User: The target is a Grx4-family monothiol glutaredoxin from a Marinimicrobia bacterium.

Target sequence: MVFIKGTKEMPMCGFSATVVNILNMYNLDYEFTNVLEDPNIRLKLSEFSNWPTIPQLFHNGELIGGCDITVELHNSGELKKIFEQ

Starting nanobody, numbered sequentially along the chain: QVKLQESGGGLVQPGESLTLSCAVSVRIDDIDLVGWYRQAPGKQREMVASINRGGLTFYLDSVKGRFTVSRDNTKNTVKLQMNSLKPEDTAIYYCNAAYRDWLDDYDYWGQGTQVTVSS

Predicted complex (target, then binder):
Amino acid sequence: MVFIKGTKEMPMCGFSATVVNILNMYNLDYEFTNVLEDPNIRLKLSEFSNWPTIPQLFHNGELIGGCDITVELHNSGELKKIFEQ
Amino acid sequence: QVKLQESGGGLVQPGESLTLSCAVSVRIDDIDLVGWYRQAPGKQREMVASINRGGLTFYLDSVKGRFTVSRDNTKNTVKLQMNSLKPEDTAIYYCNAAYRDWLDDYDYWGQGTQVTVSS
């Protein structure tokens, strides 16, 4: 699950776009939630995850990170290992 | 408010190089993420490369090793060095600047610059 601004086809901000482009490289059937559809989604999400910004990438119910962390994990090869678990 | 201006596009032969430049109207130190996007005729816009405030970069697989994104904070510009250009790189190239203000984020787009690689 990834929480983004916009959709997988049309991310609405550069931070969300970066994460979506990374995820698409892994040939994953991932779910997304567009937080712009309801402001309460972002508020409840940030309280739950203790992470204030969008995007937020989750794997198996656990927060992986936002944009910068996702890029770092992708560049190091660690993101591939996470998705193989 | 934030204005972006791309330059450096043109017509080139396969295997040649171009350098795109994106001039930013505010201090580039205040921009959290700059991205280069491209859109070819009949295709969706795709992110090609990005660079954050700390210099962390991302590249689309098809351009990795050929394209390099960099920041010049003294000139308030972001550059995209494009080497070994191919006909499939033909597109309008846009720069995008994204920044955060507390919990909000903001994106600004340039007008685009055409890159044409002859077949």
């Amino acid at each position: 699950m990834v929480f983004i601004k916009g959709t997988k086809e049309m991310p609405m901000c550069g931070f969300s776009a970066t994460v979506v482009n990374i995820l698409n490289m892994y040939n994953l059937d991932y779910e997304f939630t567009n937080v712009l559809e309801d402001p309460n989604i972002r508020l409840k999400l940030s309280e739950f995850s203790n992470w204030p910004t969008i995007p937020q990438l989750f794997h198996n119910g656990e927060l992986i990170g936002g944009c910068d962390i996702t890029v770092e994990l992708h560049n190091s090869g660690e993101l591939k290992k996470i998705f193989e678990q | 408010q934030v204005k972006l201006q791309e330059s450096g596009g043109g017509l080139v032969q396969p295997g040649e190089s171009l350098t795109l430049s994106c001039a930013v109207s505010v201090r580039i130190d205040d921009i959290d993420l700059v991205g280069w996007y491209r859109q070819a005729p009949g295709k969706q816009r795709e992110m090609v490369a990005s660079i954050n405030r700390g210099g962390l970069t991302f590249y689309l697989d098809s351009v990795k090793g050929r394209f390099t994104v960099s920041r010049d904070n003294t000139k308030n510009t972001v550059k995209l060095q494009m080497n070994s250009l191919k006909p499939e790189d033909t597109a309008i190239y846009y720069c995008n600047a994204a920044y955060r203000d507390w919990l909000d984020d903001y994106d600004y787009w340039g007008q685009g610059t055409q890159v044409t690689v002859s077949s």

All structures and binding effects here are computed predictions, not measurements.

What happens in the first step, with L56F and D104A in the binder?

Model: The pair gives a predicted loss, so the starting design remains the parent. Binder L56, in CDR2, rests against target D68, V71 and E72, while binder D104 has no lasting contact. The variant cannot be placed reliably on the target. A rigid ring may fit poorly at 56, but either edit could be responsible.

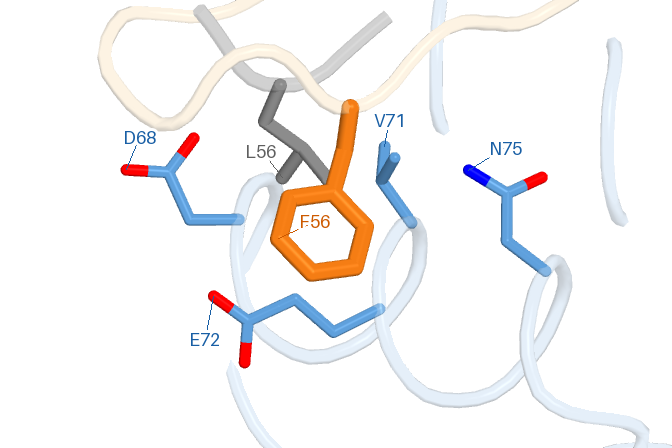
Binder edit L56F beside target D68, V71, E72 and N75, with the old side chain gray, the new one orange and target residues blue. These views use one predicted model apiece and draw its polar contacts as dashes; the text goes by what most predictions agree on, which may be fewer bonds.

User: What about D32I with D107Q?

Model: This is also a predicted loss. In the parent, D32 leans on target F15, and D107 touches target C13 while hydrogen bonding to the G14 backbone. The longer, neutral glutamine might disturb that bond, though the variant's position is too uncertain to tell.

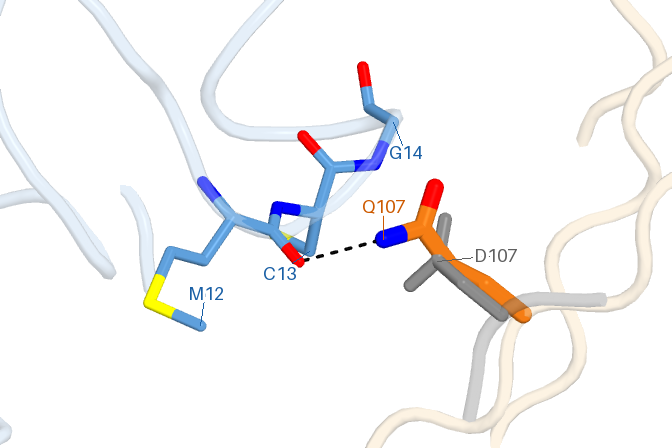
D107Q near target M12, C13 and G14.

User: How do R100I, D105S and D107N fare together?

Model: They bring a predicted loss. All three alter polar contacts in CDR3: binder R100 bonds to the backbone of target I54, D105 forms a salt bridge with target K5, and D107 bonds to target G14. No dependable bound model emerges, and the effects cannot be separated.

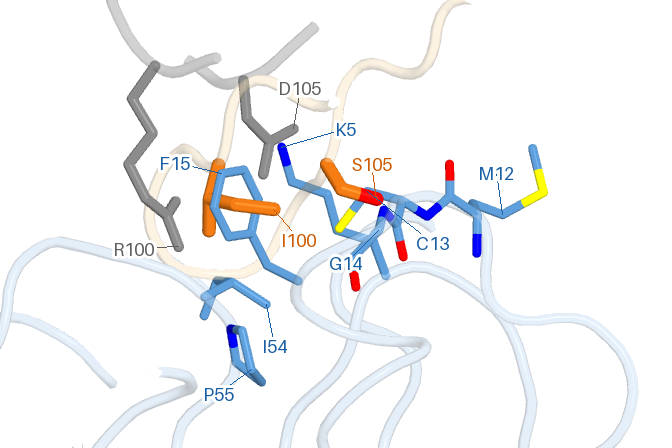
R100I and D105S overlaid on the parent's pose, near target K5, C13, F15 and I54.

User: And Y59I, R100Y and D105S?

Model: That step yields a predicted gain and becomes the parent. Binder Y100 keeps arginine's contacts with target F15 and T53 and its bond to the I54 backbone, and its ring plausibly suits the aromatic F15. Binder S105 replaces the salt bridge to target K5 with a hydrogen bond, while D104 gains a salt bridge to target R42. Binder I59 gives up a faint contact with target M25. The credit belongs to the combination.

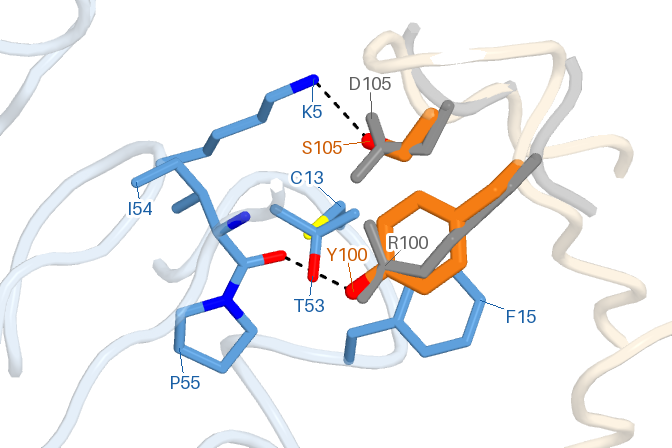
R100Y and D105S among target K5, F15, T53 and I54.

User: What do F58M and D107M do to this parent?

Model: They cause a large predicted loss. Binder F58 covers a helical patch of target T18, N21, I22 and M25. The variant has no trustworthy placement, but methionine at 107 is a poor substitute for aspartate as a hydrogen bond acceptor, which may matter at target G14.

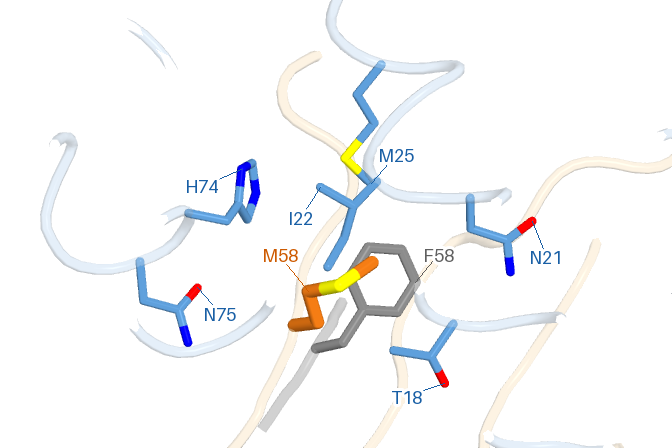
F58M facing target T18, N21, I22 and M25.

User: Suppose the edits are S50R and Y99W.

Model: The result is a predicted loss. Binder S50 only grazes target T18, and R50 merely grazes T18 and G14. At binder position 99, either ring just brushes target F15. The added bulk thus buys little contact, and binder L33 loses its packing against target G14.

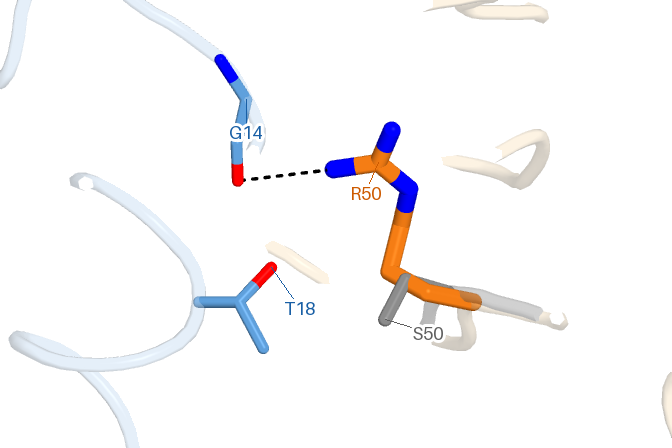
S50R beside target G14 and T18.

User: What comes of T57Q with S105W?

Model: A large predicted loss follows, with no clear binding arrangement. Binder T57 bonds to target N75 through its backbone, which glutamine could in principle preserve. Tryptophan at 105 may be too bulky for serine's place beside target K5 and F15, although this step does not isolate it.

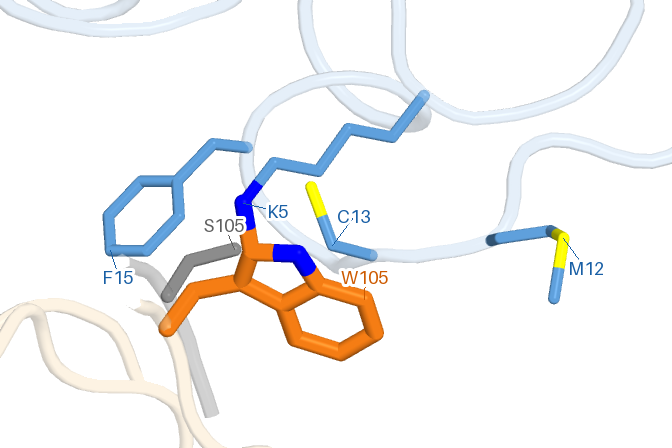
S105W near target K5, M12, C13 and F15.

User: How about F58Y and D107V?

Model: Again the predicted loss is large, and the new contacts are unresolved. Tyrosine brings a hydroxyl toward the partly hydrophobic patch around target I22 and M25, while valine's side chain cannot bond to target G14. Repeated losses with different replacements suggest that binder D107 matters, though each comes with other edits.

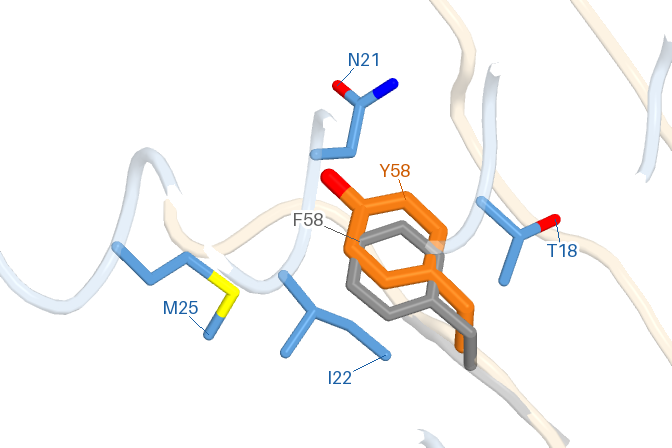
F58Y overlaid on the parent's pose, against target T18, N21, I22 and M25.

User: What if F58M is paired with L103A?

Model: This gives a predicted gain, and both edits carry forward. Binder M58 covers the same four target residues as phenylalanine. Binder A103 retains the backbone bond to target R42 and the contact with P52, so neither needs leucine's bulk. Elsewhere, binder M47 gains packing on target G14 and a backbone bond to N21, and binder S50 bonds to target T18, perhaps reflecting a closer fit. Since F58M is tolerated here, D107M looks the likelier cause of their earlier joint loss.

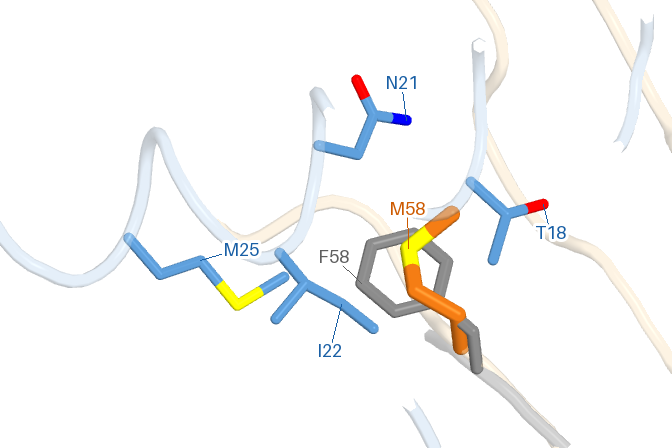
F58M alongside target T18, N21, I22 and M25.

User: From there, what do M58S and S105E do?

Model: They produce a predicted loss. Binder E105 forms salt bridges with target K5 and R42 and bonds to the I54 backbone, but binder D104 loses its own bridge to R42. Meanwhile, binder S58 only skims target T18 and I22. The new polar contacts apparently fail to repay the lost packing and bridge.

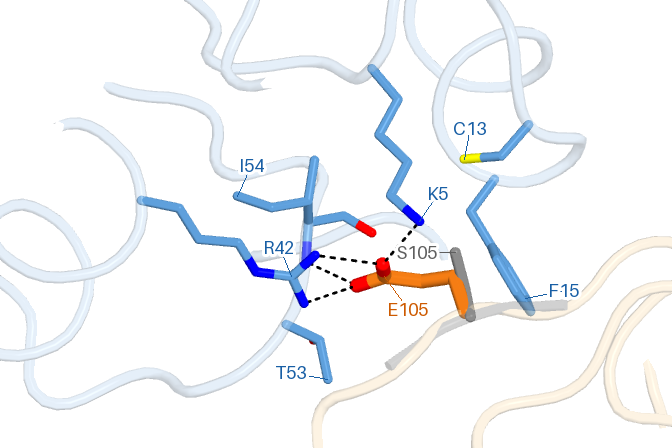
S105E among target K5, F15, R42 and I54.

User: What is the outcome for L33F, M58E and S105G?

Model: It is a large predicted loss, without a reliable model of the complex. Phenylalanine may crowd target G14 and F15, where binder L33 sits. Glutamate puts a charge near the hydrophobic I22 and M25 of the target, and glycine removes the hydroxyl that bonds to target K5. Any of these could contribute.

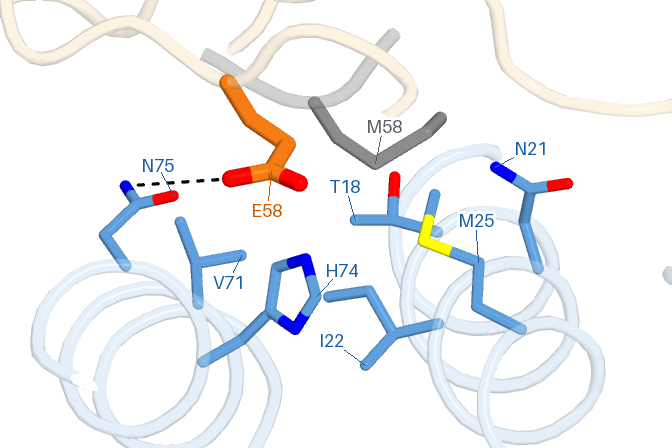
M58E near target T18, N21, I22 and M25.

User: And L56G, Y100K and A103T?

Model: Together they make a predicted loss. Binder G56 gives up leucine's packing on target V71 and E72, leaving only glancing contacts. Binder K100 keeps target F15 and gains a salt bridge to D68, but leaves T53 and I54. Binder T103 no longer holds target R42 or P52, and binder M47 loses its bond to target N21. One new charge pair seems too little compensation.

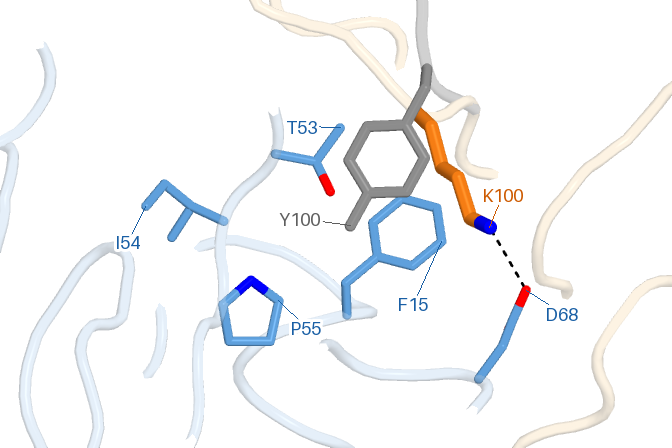
Y100K with target F15, T53, I54 and D68.

User: How does L33F do with S105D?

Model: The predicted loss is large, and the variant finds no convincing position. Aspartate at 105 pairs with target K5 in the starting design, so it can fit in that setting. Suspicion falls more on L33F, now shared by two large losses, whose ring may not fit against target G14 and F15.

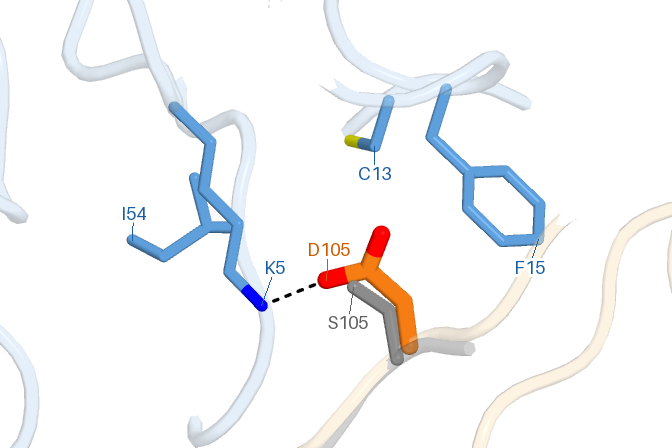
S105D beside target K5, C13, F15 and I54.

User: What about D32K, N96L and Y99H?

Model: These amount to a predicted loss. Binder K32 stays on target F15 and adds a salt bridge to D68. Binder L96 gains a light touch on target G14, and H99, like tyrosine, hardly meets target F15. The contacts do not explain this outcome.

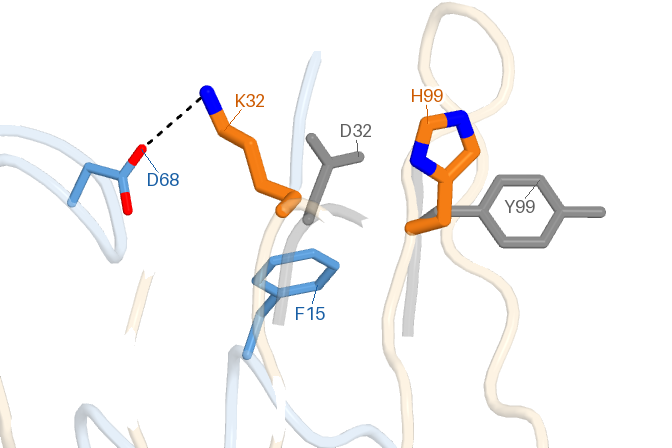
D32K and Y99H near target F15 and D68.

User: Where do Y100F and S105R lead?

Model: They lead to a large predicted loss, with the bound arrangement uncertain. Phenylalanine lacks the hydroxyl with which binder Y100 presumably bonds to the target's I54 backbone. Arginine at 105 places a long, positive side chain near target K5. Both the missing bond and charge repulsion are plausible causes.

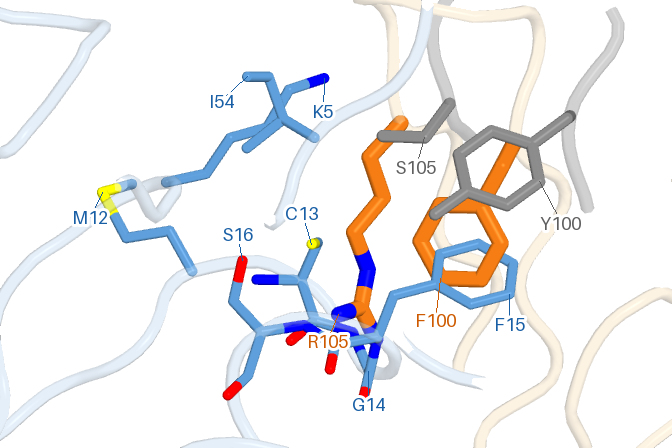
Y100F and S105R overlaid on the parent's pose, near target K5, C13, F15 and I54.

User: What happens with N52R and A103Y?

Model: The step ends in a large predicted loss. Binder R52 trades asparagine's hydrogen bond to target D68 for a salt bridge and packs against D68 and V71. Binder Y103 keeps alanine's contacts with target R42 and P52, and binder Y37 now meets target A17. These contacts leave the loss unexplained, though accommodating two bigger side chains may carry a cost.

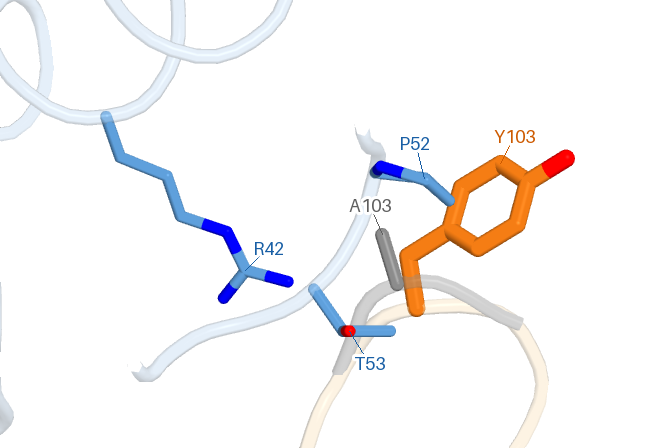
A103Y beside target R42, P52 and T53.

User: And N52M, Y100M and S105A?

Model: Here too there is a large predicted loss. Binder M52 lies against target C67, D68 and V71, M100 against target F15 and T53, and A105 against target F15. However, the hydrogen bonds to target D68, I54 and K5 all disappear, as does binder M47's bond to target N21. Packing alone seems unable to replace them.

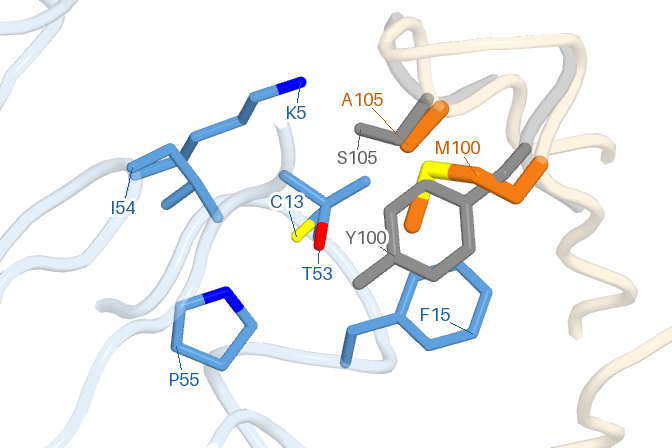
Y100M and S105A among target K5, F15, T53 and I54.

User: What do V34M and Y99L do?

Model: They deliver a predicted gain, making this the new parent. Neither valine nor methionine at binder position 34 contacts the target steadily, and L99 grazes target F15 as tyrosine does. Binder M47 even loses its bond to target N21. The interface offers no explanation, so better support for the binder's own loops is only a guess.

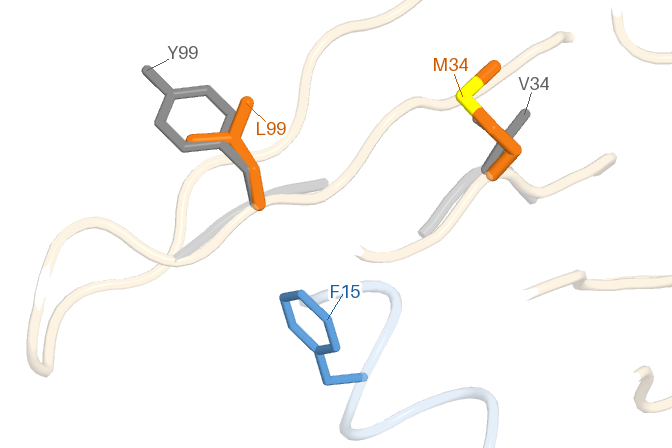
Y99L and V34M with target F15.

User: How do L33I and L56Q fare?

Model: They show a large predicted loss. Binder I33 keeps target F15 but loses G14, while Q56 still lies against target V71 and E72. Isoleucine's branching near the backbone may fit less well, and polar glutamine may suit V71 less than leucine does. Neither edit is isolated.

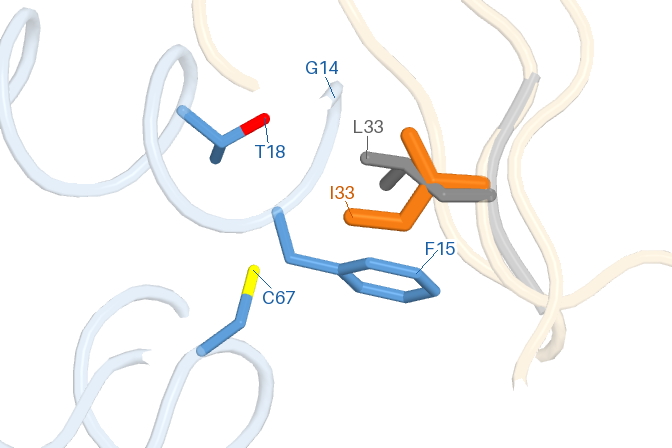
L33I near target G14, F15, T18 and C67.

User: Which design is best overall?

Model: It is the parent carrying V34M, F58M, Y59I, Y99L, R100Y, L103A and D105S. It shows a large predicted gain over the start, with moderate confidence in its modelled interface.

Final sequence: QVKLQESGGGLVQPGESLTLSCAVSVRIDDIDLMGWYRQAPGKQREMVASINRGGLTMILDSVKGRFTVSRDNTKNTVKLQMNSLKPEDTAIYYCNAALYDWADSYDYWGQGTQVTVSS

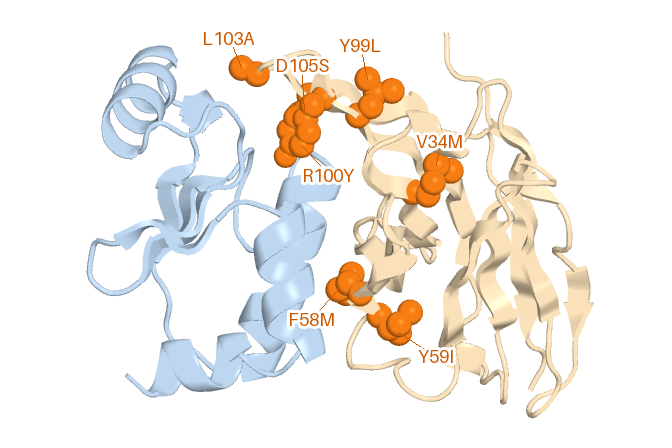
The final complex, with the target pale blue, the binder pale orange and side chains that differ from the start as orange spheres.

User: What does this target want from a binder?

Model: The predictions favor close packing around target F15, supplied by binder D32, L33, A98, Y100 and S105. They also favor hydrophobic side chains along the target's helices: binder M47 on target A17 and T18, M58 on target I22 and M25, and L56 on target V71.

Around that packing, they favor well-placed polar groups. In CDR3, these are tyrosine at 100 for the target's I54 backbone, serine at 105 for target K5, and aspartates at 104 and 107 for target R42 and G14. Alanine suffices at 103, where the backbone makes the bond. In CDR2, binder S50, N52 and the T57 backbone bond to target T18, D68 and N75, respectively.

Because every step combines edits, single-position preferences remain inferences. With that limit, the predictions argue against replacing binder L33, N52 or D107, putting a small polar or charged residue at 58, adding bulk at 105, or trading established packing and hydrogen bonds for a new salt bridge.